# Substitutions in a nanobody against a RimJ/RimL family acetyltransferase

The starting design is a 126-residue nanobody modelled against a RimJ/RimL family protein N-acetyltransferase from the Terrabacteria group. All structures and binding effects described here come from computation, not from experiment.

Target sequence: MELTTERLLLRPWRESDAEALYQYAKDPAVGPIAGWKPHTSVENSREIIRYILSAEGTYAVCLKNDGKPIGCVGLSLGEASNLHLPDTEGEIGYWIGVPFWGQGLIPEAVREVMRHGFEDLKLDKIWCGYFDGNDKSRRVQEKCGFVYHHTNKDIHWKLMDDIRTEHVTCITRQEWERQK

Starting nanobody sequence: QVQLQESGGGLVMTGGSLRLSCAVSGRTSGPYLLAWFRQAPGKEREFVSGMFLATGKTYSADSVKDRFTISRDKTKNTVYLQMNSLKPEDTAVYYCAASLVLGLSLDYDDEDSYYWGQGTQVTVSS

Here is the predicted structure of the unmutated complex.
Amino acid sequence: MELTTERLLLRPWRESDAEALYQYAKDPAVGPIAGWKPHTSVENSREIIRYILSAEGTYAVCLKNDGKPIGCVGLSLGEASNLHLPDTEGEIGYWIGVPFWGQGLIPEAVREVMRHGFEDLKLDKIWCGYFDGNDKSRRVQEKCGFVYHHTNKDIHWKLMDDIRTEHVTCITRQEWERQK
Amino acid sequence: QVQLQESGGGLVMTGGSLRLSCAVSGRTSGPYLLAWFRQAPGKEREFVSGMFLATGKTYSADSVKDRFTISRDKTKNTVYLQMNSLKPEDTAVYYCAASLVLGLSLDYDDEDSYYWGQGTQVTVSS
């Protein structure tokens, strides 16, 4: 259940990670642009680990030298995904703490999760998306080979009580294999 | 948008059991928390039990955790609340609720983040 890259260990979340999670997820620059509220306490973060981040296919992004989480990357399958996908398809989501932006770490993590999805899980297609205006996430998806699919406009995003536009991207197994 | 329709409410004697159902349709993007809330006359709506679809894990309020069980039938897209050992204080309107915007945030008391069913009455008599 662990994946590795050049710089990263991608491992299951543990409730003992709650302090590290809170340190980064409390920052309003991280969650709201991706559609979720900042974490409010270490215990709030611990509950999120227990009930959400402990899902199979959801990884703590850790630097190899440290072992403490600095972000998250996940591959959700079938009905566990936000898109209600067939079991042969998955959806990738991610975030990383502000001090680690601009270092290519999320594209590195996403590529390894894509490899796992296509090679180990035998998926036919992987989806991703970003809210309009989230240029950093758009660039991650472009760097990883995701291709624009469609846009959903005028989404009432209840958690943040605002209106959002989401751009949806995907990559097929065939497209991924051509890049390799 | 998600649509929620509760059923299975009714009158039951103290110590009895009742099973509530919630049909879920019109799914959209976003991981779900599927939950039951209840509201007794003159009281605020309170969380009863919930299921996080990402993990399948459940959480129940302390007052009901030994007696009520939330479950889901994936093939029928229906969530259930099995209520055992019912007491008069369990009398309330029971609401099914769904949160489509989960990300990395939990707030059981933020009613504005949920879609709500219309409710079903449960009455527990002495």

Numbering runs sequentially along each chain, without an antibody scheme. The nanobody's CDR2 loop lies against the target helix carrying R50, Y51 and I52. CDR3 reaches that helix and the target loops around K37 and K158, while CDR1 meets target H84. Substitutions always refer to the nanobody, and each round starts from the best design so far.

## Round 1: S29A

S29 in CDR1 only grazes target N82 and E166. What happens without its hydroxyl?

Result: The substitution is predicted to be neutral and is not kept. Alanine brushes target N82 and H84, and the hydroxyl apparently contributes little in this pose.

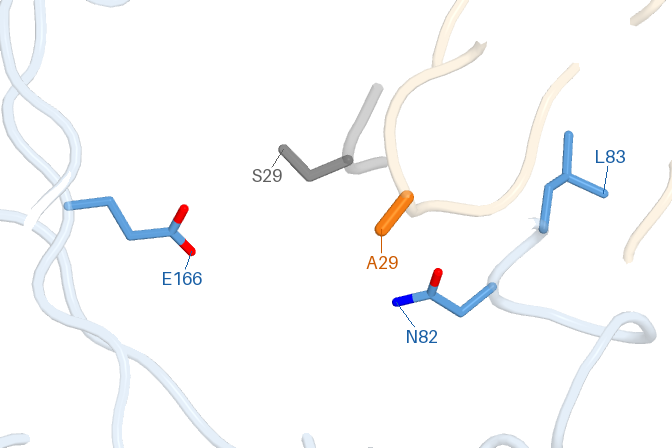
S29A beside target N82, L83 and E166, with the old side chain gray, the new one orange and target residues blue. Dashes in these pictures mark polar contacts in a single prediction; the description keeps to bonds found in a majority of the models.

## Round 2: Y32E, T58S and D110M

Y32 in CDR1 has no lasting contact, T58 in CDR2 brushes target Y51, and D110 in CDR3 forms a salt bridge with target K37. How does replacing all three fare?

Result: Predicted affinity is about unchanged, so the starting design stays. E32 grazes target I52 and N82, S58 and M110 lose touch, and the nanobody's G30 backbone gains a hydrogen bond to target H84. The salt bridge may be dispensable, or its loss offset.

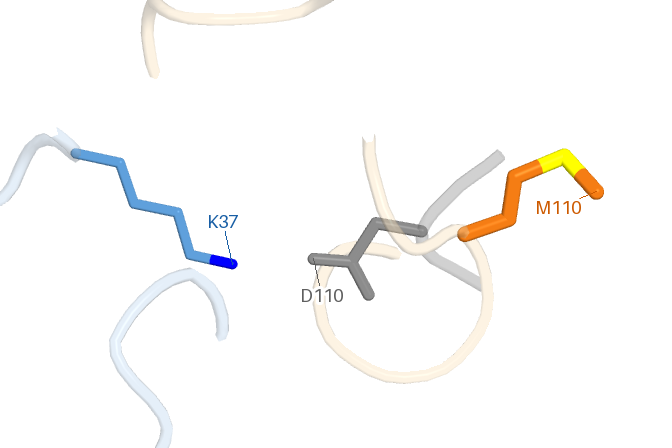
D110M beside target K37.

## Round 3: G103P

G103 in CDR3 lightly touches target W36. What does proline do here?

Result: It is predicted to weaken binding and is dropped. Proline gains contact with target I52, but it restricts the backbone and lacks an amide hydrogen, which may suit this loop poorly.

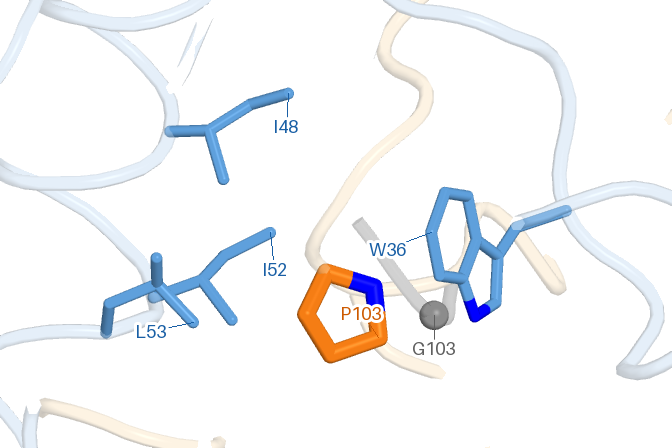
G103P with target W36, I48, I52 and L53.

## Round 4: T55N

T55 in CDR2 hydrogen-bonds to the backbone of target Y51 and nestles against Y51, I52 and A55. How does asparagine compare?

Result: Predicted affinity falls sharply, and the substitution is discarded. No reliable pose emerges, so new contacts cannot be read. Threonine's compact pairing of hydroxyl and methyl probably fits the helix end in a way that an amide cannot.

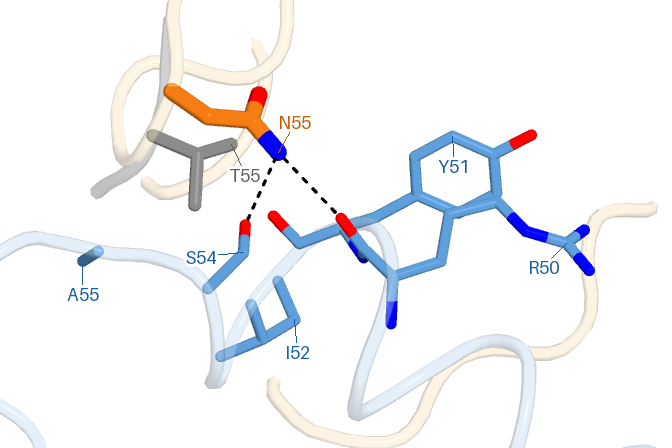
T55N with target R50, Y51, I52, S54 and A55.

## Round 5: P31S, L104G and Y114D

P31 in CDR1 makes no persistent contact. In CDR3, L104 rests against target W36, I48, L53 and W95, with a backbone hydrogen bond to H39, and Y114 bonds through its backbone to target K158. What is the combined effect?

Result: The trio is predicted to strengthen binding and is carried forward. S31 hydrogen-bonds to target N82, G104 makes only light contacts, and D114 keeps the backbone bond while leaning on K158. The nanobody's G103 now bonds to target H39, and its G30 to the A80 backbone, although the D110 salt bridge and K74's contact with target E79 disappear. The loops may settle more comfortably, but no single substitution can be credited.

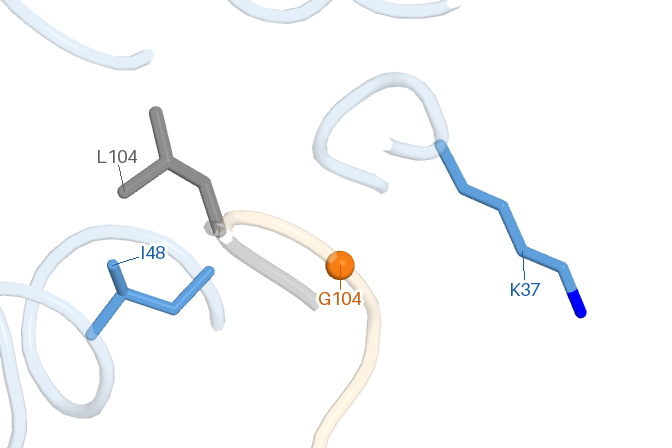
L104G with target K37 and I48, the old binder overlaid on the new pose.

## Round 6: S29Y

S29 now sits against target N82 and hydrogen-bonds to it. What follows from an aromatic ring here?

Result: The design is predicted to bind worse and is set aside. Tyrosine still touches N82 but loses the hydrogen bond, and the bond to target H39 shifts from G103 to G104. Given alanine's earlier neutrality, bulk may matter as much as the lost bond.

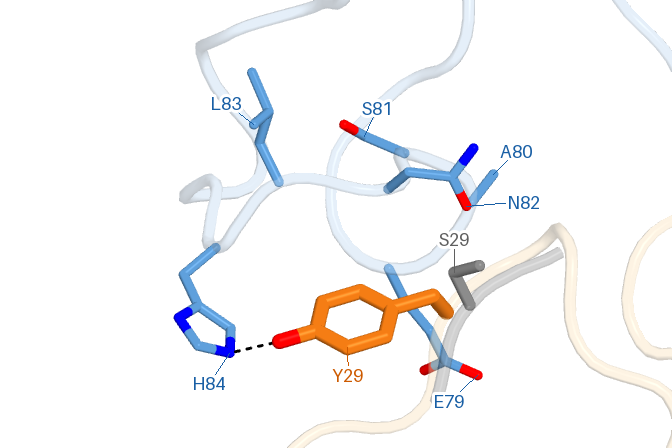
S29Y beside the target stretch from E79 to H84.

## Round 7: S29R, S105T and Y115V

S29 bonds to target N82, while in CDR3 S105 skims target N44 and Y115 skims K158. How do these three replacements perform together?

Result: They are computed to be strongly unfavorable, and none is kept. R29 forms salt bridges with target E91 and E166, T105 meets L159, and V115 loses contact. The nanobody also loses G30's bond to target A80 and Y59's contact with Y51. The new salt bridges may come at the price of displaced loops, though the cause is not isolated.

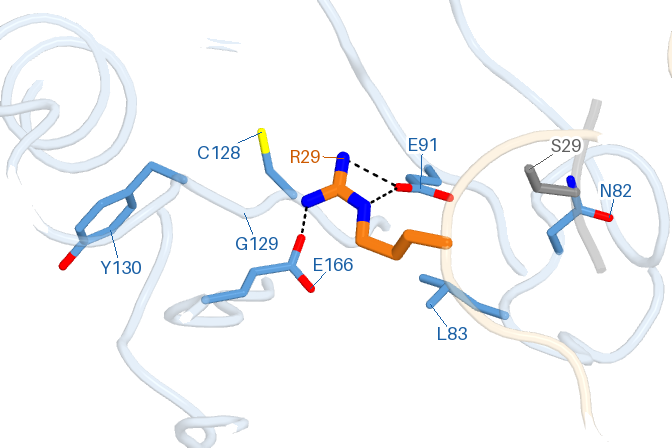
S29R with target N82, E91, E166 and their neighbors, the old binder overlaid on the new pose.

## Round 8: D114F

D114 lies against target K158 and bonds to it through the backbone. What happens when phenylalanine replaces the acid?

Result: Predicted affinity rises, and F114 joins the best design so far. The ring itself only grazes K158. Elsewhere, the nanobody's R27 bonds to the target N82 backbone, F52 meets target I52, and S105 makes a backbone bond with target K37. The local contacts do not explain the gain, which may reflect how CDR3 settles.

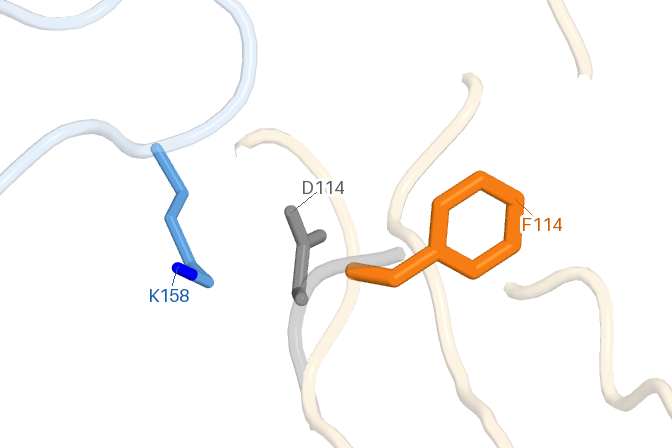
D114F beside target K158.

## Round 9: G30P

G30 in CDR1 shares a backbone hydrogen bond with target A80. How does proline fare?

Result: It is predicted to be deleterious, so glycine stays. Proline touches target A80, S81 and N82, but the backbone bond vanishes, as does R27's bond to N82. The added contact apparently cannot replace them.

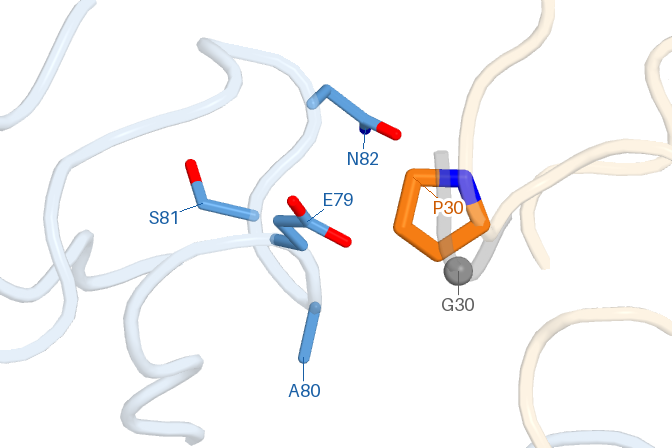
G30P with target E79, A80, S81 and N82.

## Round 10: T55H, G103A and Y115I

T55 holds the target helix at Y51, G103's backbone bonds to target H39, and Y115 rests on target K158. What comes of changing all three?

Result: The combination is predicted to weaken binding greatly and is rejected. The model finds no dependable placement. T55H is a plausible cause, since asparagine there had the same effect, but the other two may contribute.

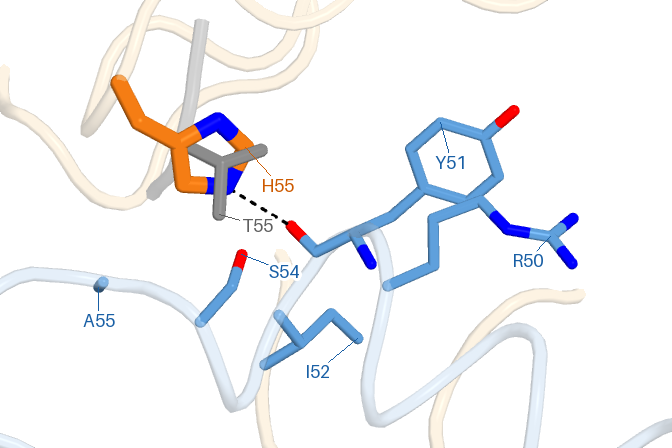
T55H with target R50, Y51, I52, S54 and A55.

## Round 11: D112E and S113F

In CDR3, D112 makes a backbone hydrogen bond to target K158, which S113 brushes. What do a longer acid and an aromatic neighbor bring?

Result: The pair is predicted to be beneficial and is adopted. E112 forms a salt bridge with target K37, while D110, which had regained that pairing, loses it. F113 has no stable target contact, but F114 now lies against K158 and L159. R27's bond to target N82 and L100's contact with W157 are lost. A rearranged CDR3 may explain the gain, which cannot be assigned to either substitution.

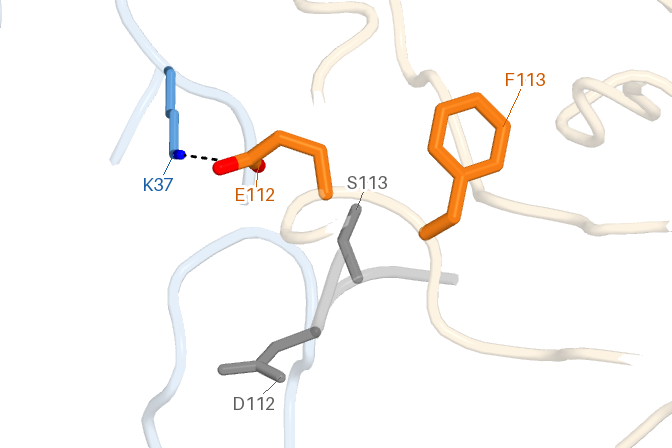
D112E and S113F with target K37, the old binder overlaid on the new pose.

## Round 12: R27S and F52W

R27 in CDR1 leans on target H84, and F52 in CDR2 on target Y51 and I52. What if the first shrinks and the second grows?

Result: This design is predicted to bind much worse and is not kept. S27 scarcely reaches H84, while W52 retains both partners. The nanobody's Y59, L102 and G103 lose their contacts with target Y51, W36 and H39, respectively. The larger ring may disturb the fit, but R27S could also be responsible.

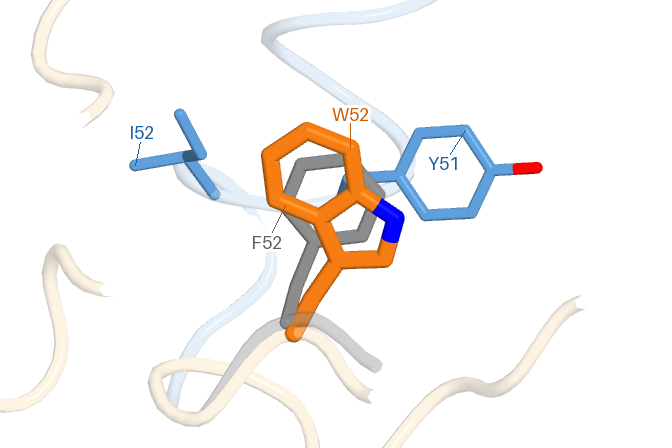
F52W against target Y51 and I52.

## Round 13: K57R

K57 in CDR2 lies along target R50 and Y51, hydrogen-bonding to the R50 backbone and to S54. How does arginine compare?

Result: Predicted affinity hardly moves, and lysine is retained. Arginine keeps the contact with R50 and Y51 without either hydrogen bond, suggesting that a long side chain against the helix matters more than those bonds.

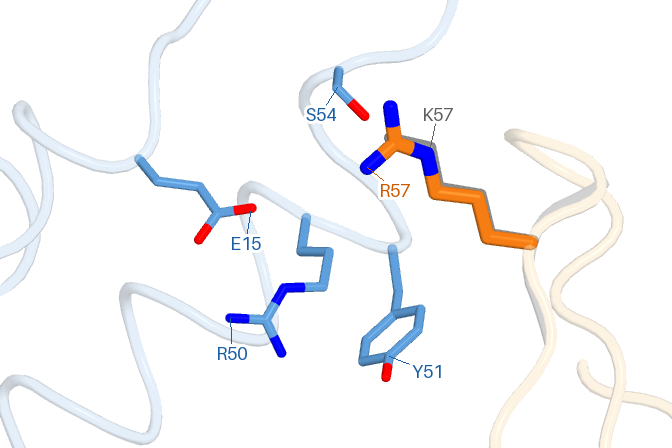
K57R with target E15, R50, Y51 and S54.

## Round 14: G104R

G104 lightly touches target W36, K37, H39 and I48. What does a long, positive side chain do here?

Result: The substitution is computed to be unfavorable and is dropped. Arginine reaches target L159, but the nanobody's L102 leaves W36, and S105 loses its bonds to the K37 and P38 backbones. Making room for arginine probably shifts CDR3 off this target loop.

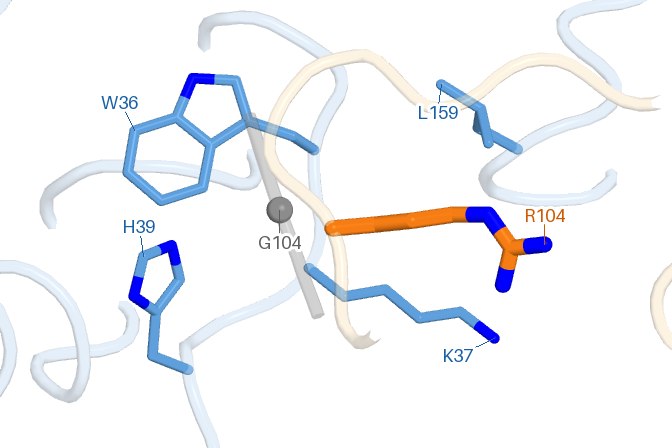
G104R with target W36, K37, H39 and L159.

## Round 15: E112S

E112 forms a salt bridge with target K37. What happens when the charge goes?

Result: The change is predicted to be neutral, and E112 stays. Serine makes no sustained contact, so the salt bridge seems to add little, echoing round 2. It is therefore unlikely to explain the gain in round 11.

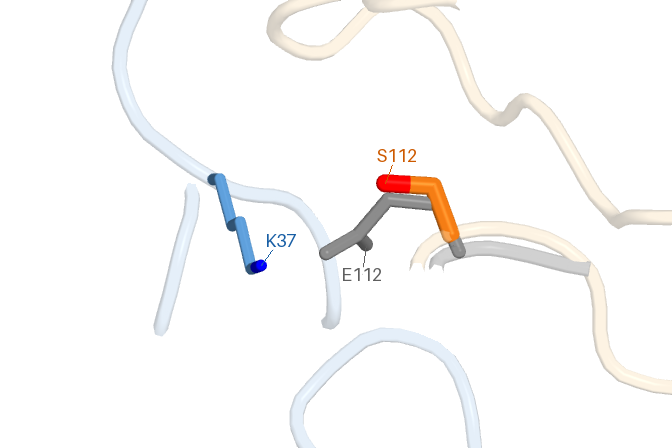
E112S beside target K37.

## Round 16: A54T and G103S

A54 in CDR2 touches target I52, and G103's backbone bonds to target H39. What is the effect of enlarging both slightly?

Result: Predicted affinity falls, and neither substitution is kept. Both interactions survive, and S103 adds contact with target W36. In CDR1, G30 gains a backbone bond to target E79 while S29 loses some contact with N82. These contacts do not clearly explain the decline, though every design replacing G103 has been predicted to bind worse.

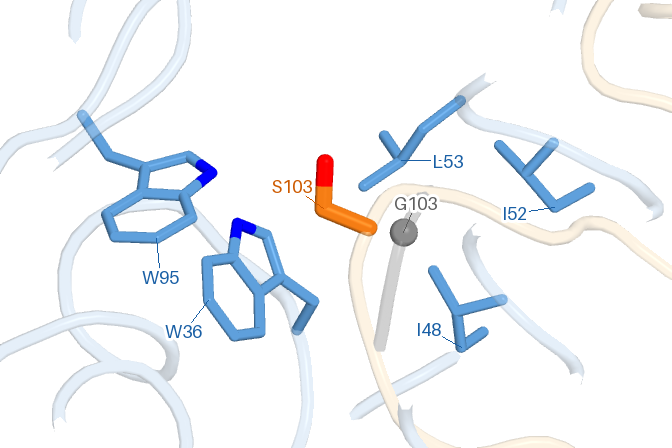
G103S with target W36, I48, I52, L53 and W95.

## Round 17: S31G and S105G

S31 hydrogen-bonds to target N82, and S105 to the backbones of target K37 and P38. How does glycine at both positions fare?

Result: The pair is predicted to weaken binding and is discarded. Only glancing contacts remain at both positions, and the nanobody's L102 again leaves target W36. Lost hydrogen bonds and looser loops are likely reasons, though the two substitutions cannot be separated.

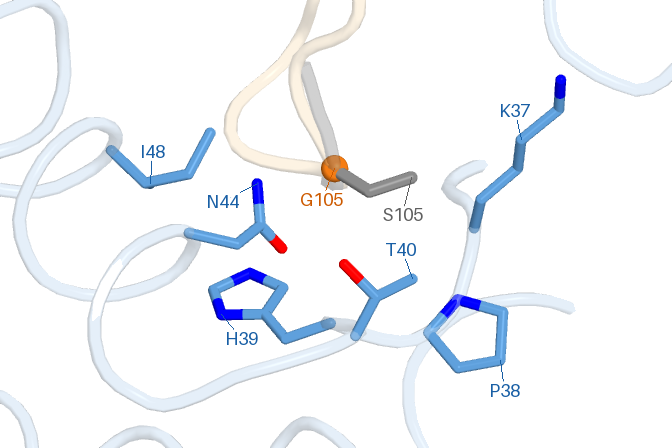
S105G with target K37, P38, H39, T40, N44 and I48.

## The final design

The best design overall comes from round 11 and differs from the start by P31S, L104G, D112E, S113F and Y114F. It is predicted to bind much better than the starting nanobody, and its interface is modelled with confidence.

Final sequence: QVQLQESGGGLVMTGGSLRLSCAVSGRTSGSYLLAWFRQAPGKEREFVSGMFLATGKTYSADSVKDRFTISRDKTKNTVYLQMNSLKPEDTAVYYCAASLVLGGSLDYDDEEFFYWGQGTQVTVSS

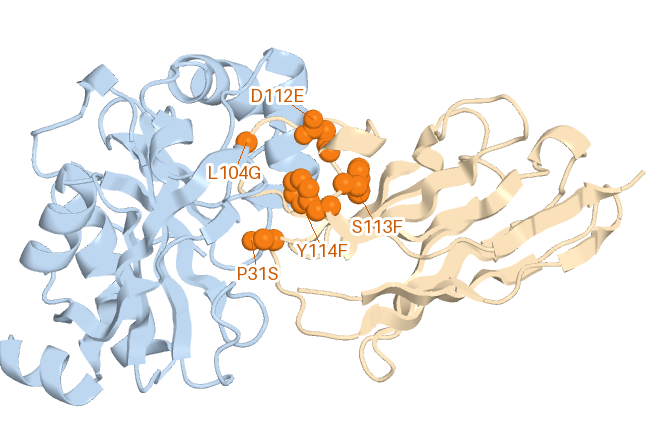
The final complex, with the target pale blue, the binder pale orange and side chains that differ from the start as orange spheres.

## What this target wants from a binder

At the target helix around Y51 and I52, the predictions favor threonine at nanobody position 55, supported by F52 and a long side chain, lysine or arginine, at 57. Both designs replacing T55 lose a reliable pose.

At the target loop from A80 to H84, they favor small CDR1 residues that can hydrogen-bond: S29, G30 and S31. Bulk at 29 and proline at 30 are best avoided.

At the target loop from W36 to H39, they favor glycines at 103 and 104 and serine at 105, with L102 against W36. Proline at 103 and arginine at 104 are each computed to be unfavorable. Near target K158 and L159, phenylalanine at 114 is preferred to aspartate.

Overall, the predictions favor preserving close loop contacts and backbone hydrogen bonds over adding charge pairs, and a salt bridge to target K37 appears optional.